# Fitting a minibinder to a methyltransferase

The target is a methyltransferase from Planctomycetota, or possibly one domain of it. The site considered here spans a helical surface, neighboring strands and the loops around them.

Target sequence: MESLSVQSVLEVGVGDGRRSLAMLHALTHKGHSTPIHYIAIDEFELGGNALSLRDFHKQLREYPAKAHLVPMAIDAGLDRVVRTYGQVDLILWSAEQPPTPAQHSALARLSKSHTVVFAQENGRWSETLPGLAAGKRAA

Starting minibinder, 74 residues: MEEEEEEEELTEEEAEEMVRILRMLMFLKSLVRGKEGVRRFFRDFGISPSDLLVILKKLARKLIRILERHERRR

Predicted starting complex, target first:
């Protein structure tokens, strides 16, 4: 496979933005992954986040990234991202609730064969493999 | 200047390690999805598809640890 690079990132749930900025710093360090498309779904102040849409957008300007902020509830935001941006290389799910089955389906539609998905649950991160999420345990 | 003034940057070593790990994760995930890549990996290294998944999870944990260390420096 030709060299893979992270050129698009989706983050669901931004919180205080500190993780987002650290990740972008690392991904664009020494010109790696530039230009990178950073897509974020968070209601921001509409959902009670102390980090406002405007302030976060200002912070993102410090990085060689094309920011696409989606200030919507998760389900609506995922639909917007699927229709507008298509598939991405990296997905970070840090919303408080884990993805529902419908949200897993949306994440699958956003994923390429190499897409890496991290989800946070109970303060711990894990990597989610779409094939394993199929849940064949009922057999 | 009203930013929250904490040194939040990853070190250059951490940033380079993150990029390396993430590219390896992406590469290995592509291999797991492609049967041709899995066969070549098995022939060259004797590594099964289930072993590849274990390796993927170990790499993901390393990346997460780098991010968590950075967040704790605050």
């Amino acid at each position: 496979m030709e060299s893979l690079s992270v050129q698009s990132v989706l983050e669901v749930g931004v919180g205080d933005g500190r993780r987002s900025l650290a990740m972008l710093h690392a991904l664009t360090h020494k010109g790696h992954s530039t230009p990178i498309h950073y897509i974020a779904i968070d209601e921001f102040e509409l959902g009670g986040n102390a980090l406002s849409l405007r302030d976060f957008h200002k912070q993102l300007r410090e990085y060689p990234a094309k920011a696409h902020l989606v200030p919507m509830a998760i389900d609506a935001g995922l639909d917007r991202v699927v229709r507008t941006y298509g598939q991405v290389d990296l997905i970070l799910w840090s919303a408080e609730q884990p993805p529902t089955p419908a949200q897993h389906s949306a994440l699958a539609r956003l994923s390429k064969s190499h897409t890496v998905v991290f989800a946070q649950e109970n303060g711990r991160w894990s990597e989610t493999l779409p094939g394993l999420a199929a849940g064949k345990r009922a057999a | 200047m009203e930013e929250e003034e904490e040194e939040e940057e990853l070190t250059e070593e951490e940033a380079e390690e993150m990029v390396r790990i993430l590219r390896m994760l992406m590469f290995l995930k592509s291999l797991v999805r492609g049967k041709e890549g899995v066969r070549r990996f098995f022939r060259d290294f004797g590594i099964s598809p289930s072993d590849l998944l274990v390796i993927l999870k170990k790499l993901a944990r390393k990346l997460i640890r780098i991010l968590e260390r950075h967040e704790r420096r605050r």

All structures and outcomes below come from computation, and none has been checked in the laboratory. Each mutant is made from, and compared with, the best design so far, called the template. Mutations are always in the binder, and target residues are identified as such.

## Helices 2 and 4

Binder L25 lies in helix 2, and its contacts are unknown because the starting design has no reliable placement on the target. Would L25F be preferred over the template for engaging the target?

No, the template is predicted to bind better. The mutant cannot be placed reliably either, so contacts do not explain why the aromatic ring fares worse.

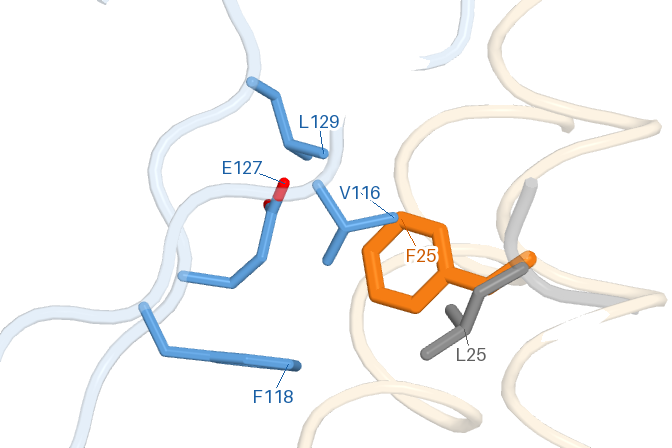
L25F is shown with target V116, F118, E127 and L129, with the old side chain in gray, the new one in orange and target residues in blue. The close-ups each come from a single predicted structure, whose polar contacts are dashed; the description keeps to bonds found in a majority of the models.

E16, also in helix 2, likewise has no known partner. Does E16Q give the target a stronger partner than the template?

No, a weaker one is predicted. Glutamine removes a negative charge while keeping a similar shape, but with the binding geometry still uncertain, the cause remains open.

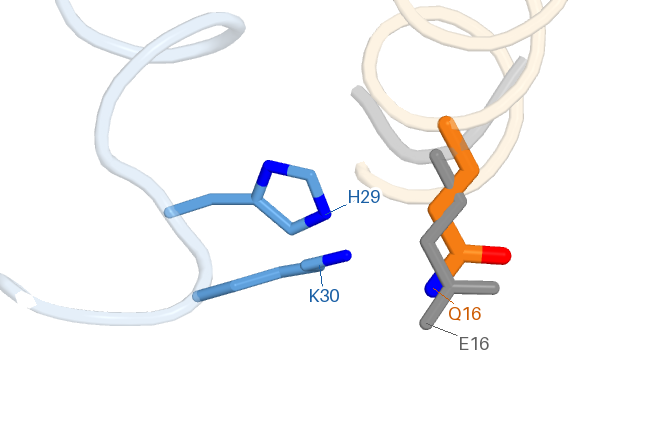
E16Q is shown with target H29 and K30.

L63 sits in helix 4, again without assignable contacts. Does L63F leave binding intact?

Yes, and it improves predicted binding, so this mutant becomes the template. The binder now adopts a credible pose, with F63 against F118 on a target strand. The larger, flat side chain plausibly helps seat the helix through contact between aromatic rings.

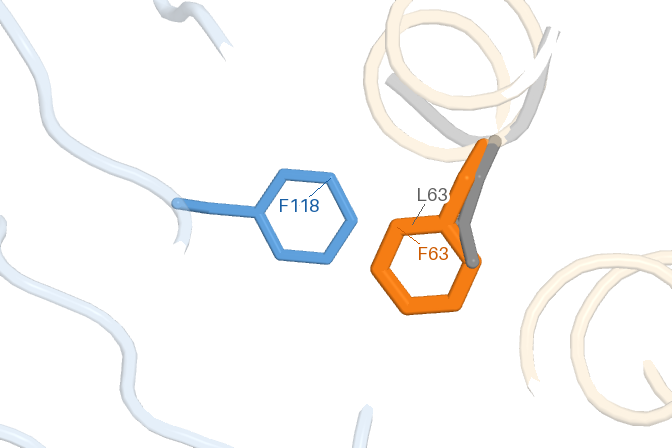
L63F is shown with target F118.

## The amino-terminal region and the helix surfaces

E9, in a binder loop, only grazes target H25. Should E9I be considered a downgrade from the template?

No, it is predicted to be essentially a lateral move. Isoleucine lies against target L21, A22 and H25, yet this added nonpolar contact brings no clear gain. As with any tie, the template is kept.

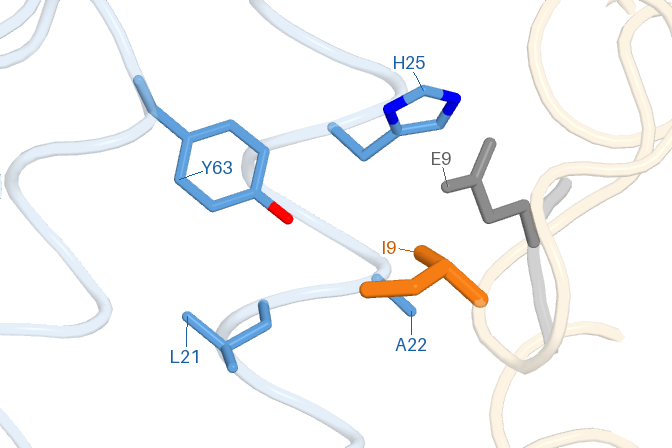
E9I is shown with target L21, A22, H25 and Y63.

Loop residue T11 has no lasting contact with the target, while A15 in helix 2 rests on target A26 and H29. How does T11P+A15Q alter the way the binder recognizes the target?

Predicted recognition is about unchanged. P11 stays out of contact, and Q15 keeps alanine's partners while adding a hydrogen bond to target H25. Elsewhere, binder L10 leaves target H25 and A26, and binder E71 comes near the like-charged target D16. These changes may offset one another.

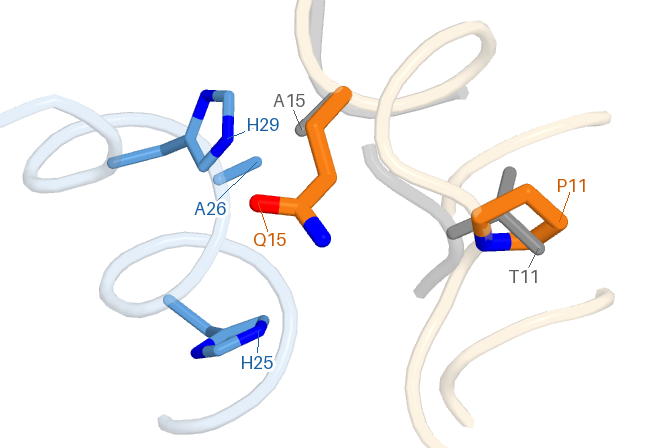
T11P+A15Q is shown with target H25, A26 and H29.

F42 in helix 3 does not consistently reach the target, whereas I64 in helix 4 meets target F118 and W125. Would F42W+I64V be preferred over the template?

No, neither is predicted to bind better. W42 finds no partner, V64 retains the aromatic contacts, and binder L67 loses touch with target A22. Position 64 appears to tolerate a smaller branched side chain, at least in this pairing.

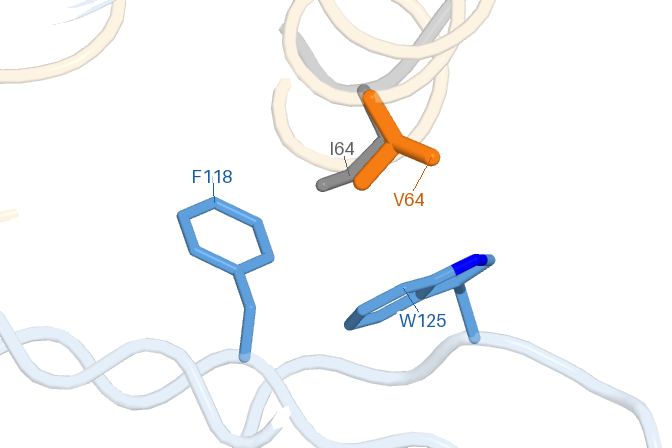
I64V is shown with target F118 and W125.

E6 in helix 1 has no regular partner on the target. Does E6H make the binder a stronger partner than the template?

No, an equivalent one is expected. Histidine also stays clear of the target, which probably explains why losing the charge matters little.

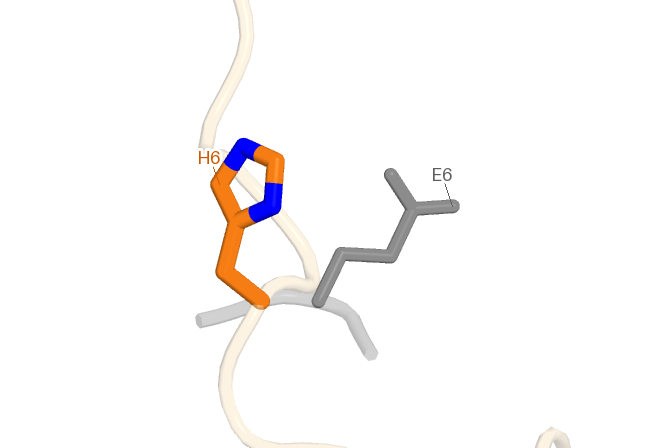
E6H is shown, with no target residue near enough to draw.

R65 belongs to helix 4 but makes no sustained contact with the target. Does the charge reversal R65E leave binding intact?

Yes, predicted binding is essentially untouched. E65 remains off the interface, although binder M26 picks up contact with target V6. Charge at this position seems unimportant to recognition.

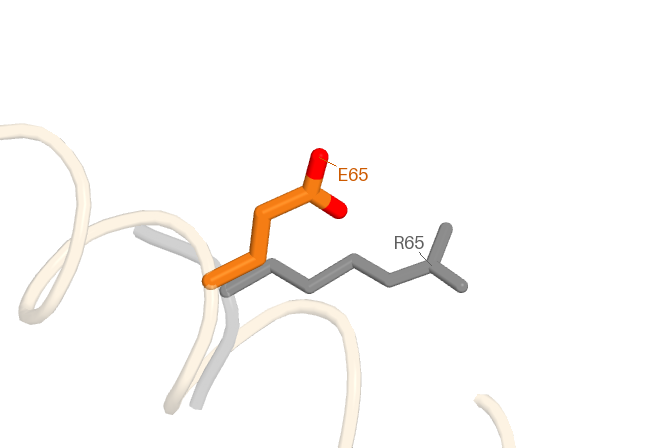
R65E is shown without target residues, as none lies nearby.

## Helix 2 and its neighbors along the target's helix and loops

M18 in helix 2 touches target A26, and L53 in helix 4 nestles against target L129 and L132. Is M18F+L53R a downgrade from the template?

No, the prediction is a sideways step, though the pose shifts. F18 spreads across target M23, A26 and L27, while R53 only brushes target L132. Binder M26 gains target V6 and D89, and binder L10 loses target H25. Broader packing by the ring may balance a charged residue's poor fit beside leucines, but neither mutation is tested alone.

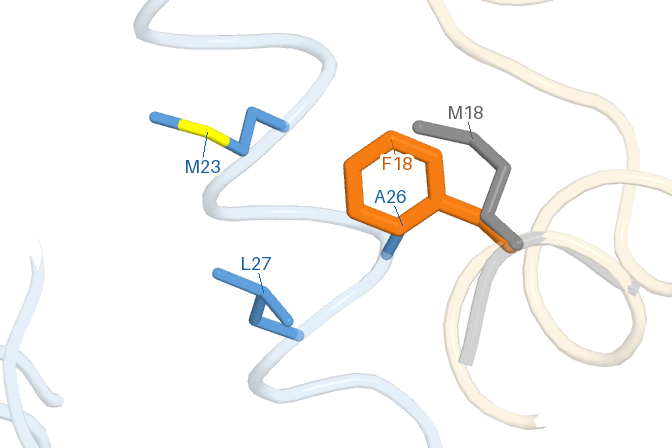
M18F is shown with target M23, A26 and L27.

R23 in helix 2 makes glancing contact with target L4 and S5. How does R23E alter recognition of the target?

Modelled recognition stays much the same. E23 skims the same residues, and binder K29 loses its contact with target T115. So light a touch on uncharged residues probably gives little reason to favor either charge.

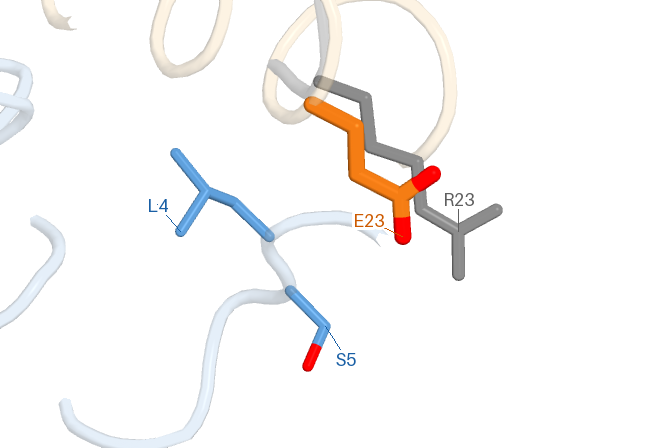
R23E is shown with target L4 and S5.

V19 in helix 2 rests against target L27. Would V19K be preferred over the template for engaging the target?

No, their predicted binding is about equal. Lysine keeps the contact with target L27 and forms a hydrogen bond to the backbone of target H29. Its hydrocarbon stem presumably stands in for valine, while the new bond may do little more than replace one to water.

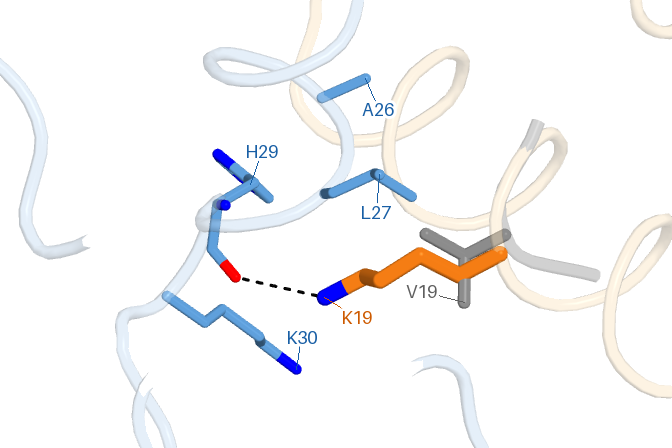
V19K is shown with target A26, L27, H29 and K30.

A60 in helix 4 contacts target F118, and binder R23 lightly touches target L4 and S5. Does R23E+A60V give the target a stronger partner?

No, a comparable one is predicted. E23 behaves as before, and V60 reaches target E127 as well as F118. Binder M26 and F63 gain target V6 and M23, respectively, while binder L10, L56 and L67 lose target A26, L129 and A22. Since R23E alone is neutral, valine seems to redistribute packing without improving it.

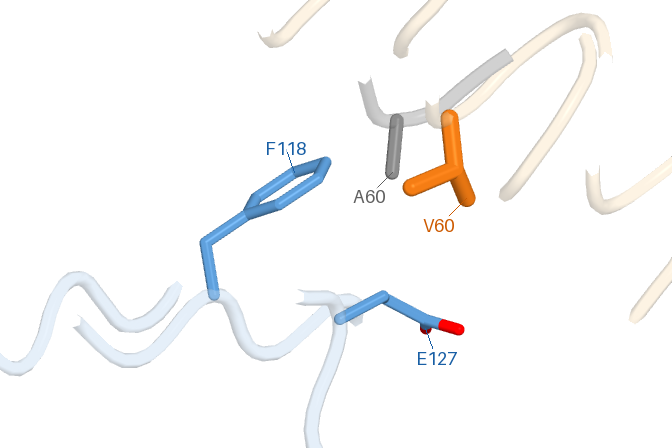
A60V is shown with target F118 and E127.

M26 in helix 2 lies against target L4, S5 and H114, while P49 in helix 4 has no stable target contact. Does M26P+P49L leave binding intact?

No, it severely impairs predicted binding, and the mutant has no dependable pose. Proline lacks the backbone hydrogen needed for helical hydrogen bonding, so it may distort helix 2 as well as removing methionine's contacts. P49L could also contribute.

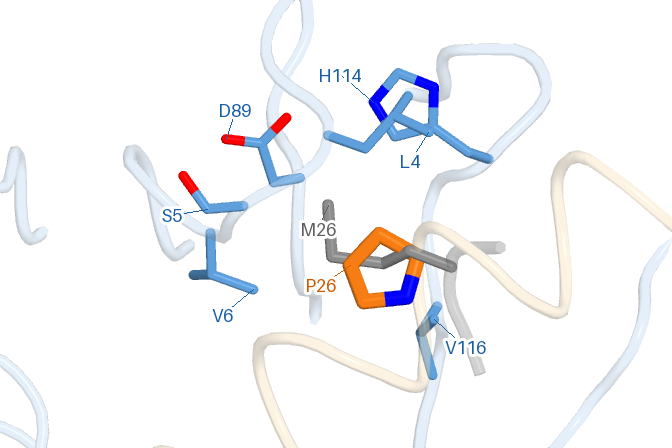
M26P is shown with target L4, S5, V6, D89, H114 and V116.

## Helix 3 and the face of helix 2

K35 in helix 3 forms no persistent contact with the target. Should K35L be considered a downgrade?

Yes, it is a predicted downgrade, and the binder's placement becomes uncertain. The contacts do not explain this. Exchanging a charged side chain for a greasy one might affect the binder's own structure, but that is conjecture.

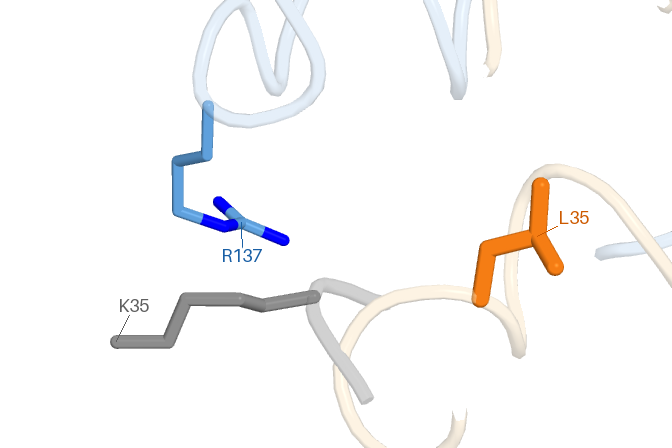
K35L is shown overlaid on the template's pose, with target R137.

In helix 2, L22 fits against target V6, L90 and F118, and binder M26 against target L4, S5 and H114. How does L22W+M26Y alter recognition?

Predicted recognition worsens greatly, leaving no trustworthy pose. Bulky, rigid rings probably cannot fit where the slimmer aliphatic chains sit, although the damage cannot be assigned to either mutation alone.

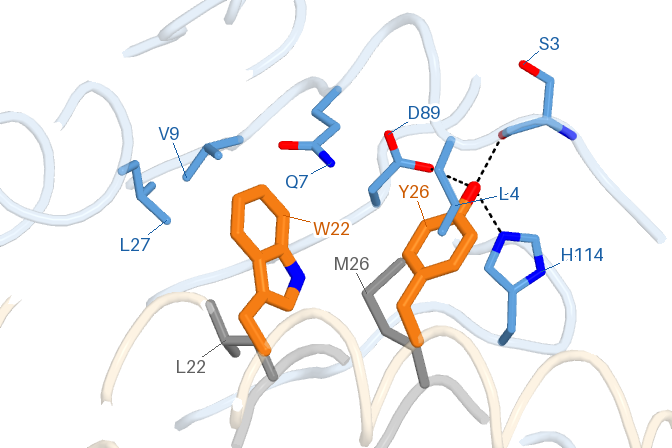
L22W+M26Y is shown with target S3, L4, Q7, V9, L27, D89 and H114.

V38 in helix 3 just reaches target L132, much as binder R23 just reaches target L4 and S5. Would R23E+V38L be preferred over the template?

No, neither is expected to bind better. The longer L38 settles onto target L132, E23 keeps its faint contacts, and binder K29 again loses target T115. Extra packing on this target loop appears to be worth little.

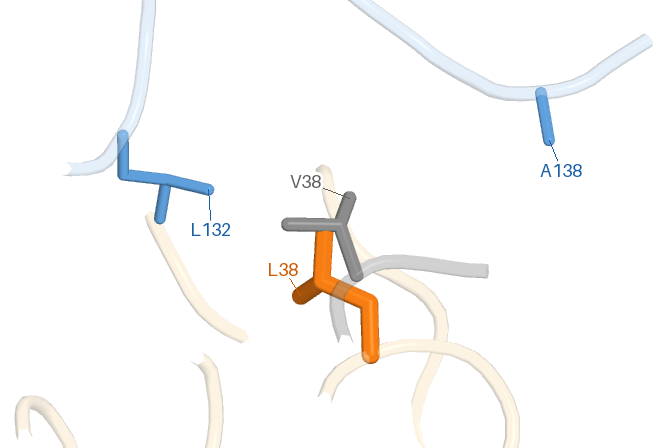
V38L is shown with target L132 and A138.

## Helices 2 and 4 across the site

R23M puts an uncharged side chain in helix 2, where arginine grazes target L4 and S5. Does it give the target a stronger partner than the template?

No, the computed binding is equivalent. Methionine only brushes target L4, and binder L22 adds contact with target V116. Positive, negative and nonpolar residues all fare alike at position 23, suggesting that it contributes little in this template.

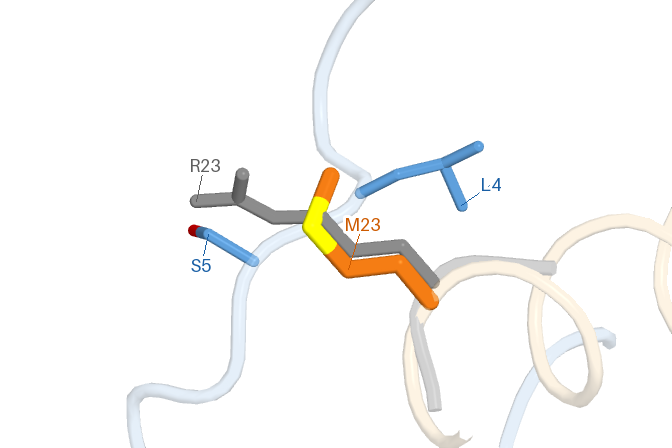
R23M is shown with target L4 and S5.

L25 in helix 2 contacts target V116, and H70 in helix 4 scarcely meets target A22. Does L25M+H70I leave binding intact?

Yes, and predicted binding improves greatly, making this mutant the template. M25 extends across target V116, F118 and E127, while I70 lies against target R19 and A22. Binder V19, M26 and I64 gain target H32, D89 and S126, respectively. Binder L10 loses target H25 and A26, and binder M18 also loses target A26.

Flexible methionine may follow the strand surface in a way that leucine or the earlier phenylalanine cannot, though L25F was made in a different template. Isoleucine may suit the target's alanine and the hydrocarbon stem of its arginine. The gain belongs to the pair, since neither mutation is isolated.

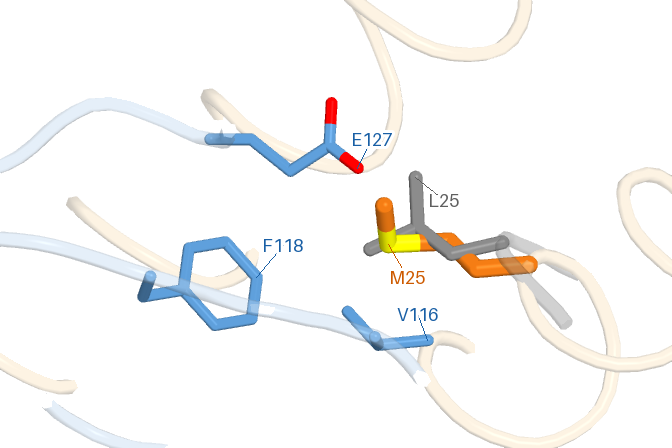
L25M is shown with target V116, F118 and E127.

E16 in helix 2 touches and hydrogen-bonds to target H29, and forms a salt bridge with target K30. Should E16L be considered a downgrade from the template?

No, it is predicted to be roughly a lateral move, and it is not carried forward. Leucine gives up the polar bonds and only grazes target H29. Binder V19, L53 and E71 also lose packing against target H32, L132 and R19, respectively. The contacts do not explain the tie. Given that E16Q hurt the starting design, the value of this glutamate may depend on the replacement or on the rest of the interface.

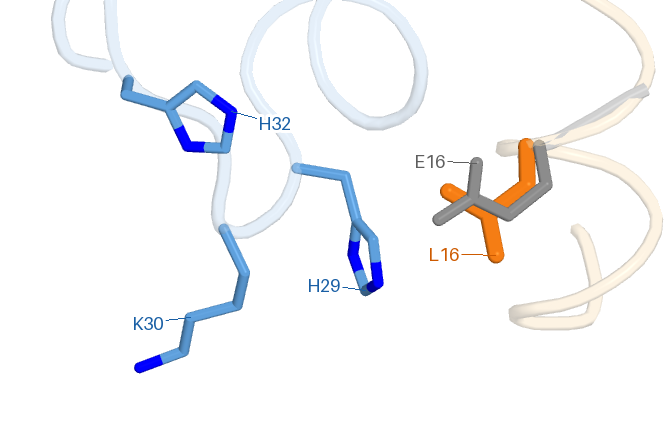
E16L is shown with target H29, K30 and H32.

## The whole interface

The best design carries L25M+L63F+H70I. It is predicted to bind far better than the start, with moderate confidence in the modelled interface.

Final sequence: MEEEEEEEELTEEEAEEMVRILRMMMFLKSLVRGKEGVRRFFRDFGISPSDLLVILKKLARKFIRILERIERRR

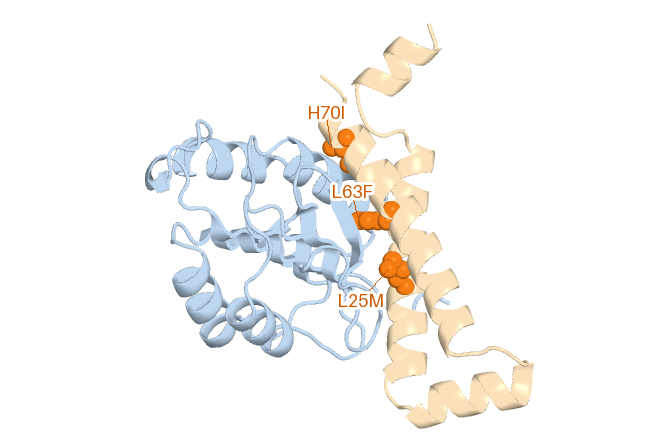
The final complex is shown with the target in pale blue, the binder in pale orange and side chains that differ from the start as orange spheres.

The predictions favor a binder that lays nonpolar side chains from helices 2 and 4 across the target's strands and adjoining helix. Target F118 is central, met by an aromatic residue at binder position 63, flexible methionine at 25, a small side chain at 60 and a branched one at 64. Binder L22 covers target V6 and L90, binder M26 meets the nearby loops, and isoleucine at 70, favored together with M25, covers target R19 and A22.

Salt bridges surround this core, joining binder E12 and E16 to target K30, binder K29 to target E127, and binder E71 to target R19. Of these binder residues only E16 is varied, and leucine can replace it in the best design. Added contacts at positions 9, 15, 18, 19 and 38 bring no clear predicted benefit in the mutants tried, nor do charge changes at 6, 23 and 65.

The predictions argue against large aromatics at 22 and 26 together, proline at 26 combined with P49L, and leucine at 35, as well as L25F and E16Q in the starting design. Overall, they favor intact helices with closely fitting nonpolar side chains at the center of the site.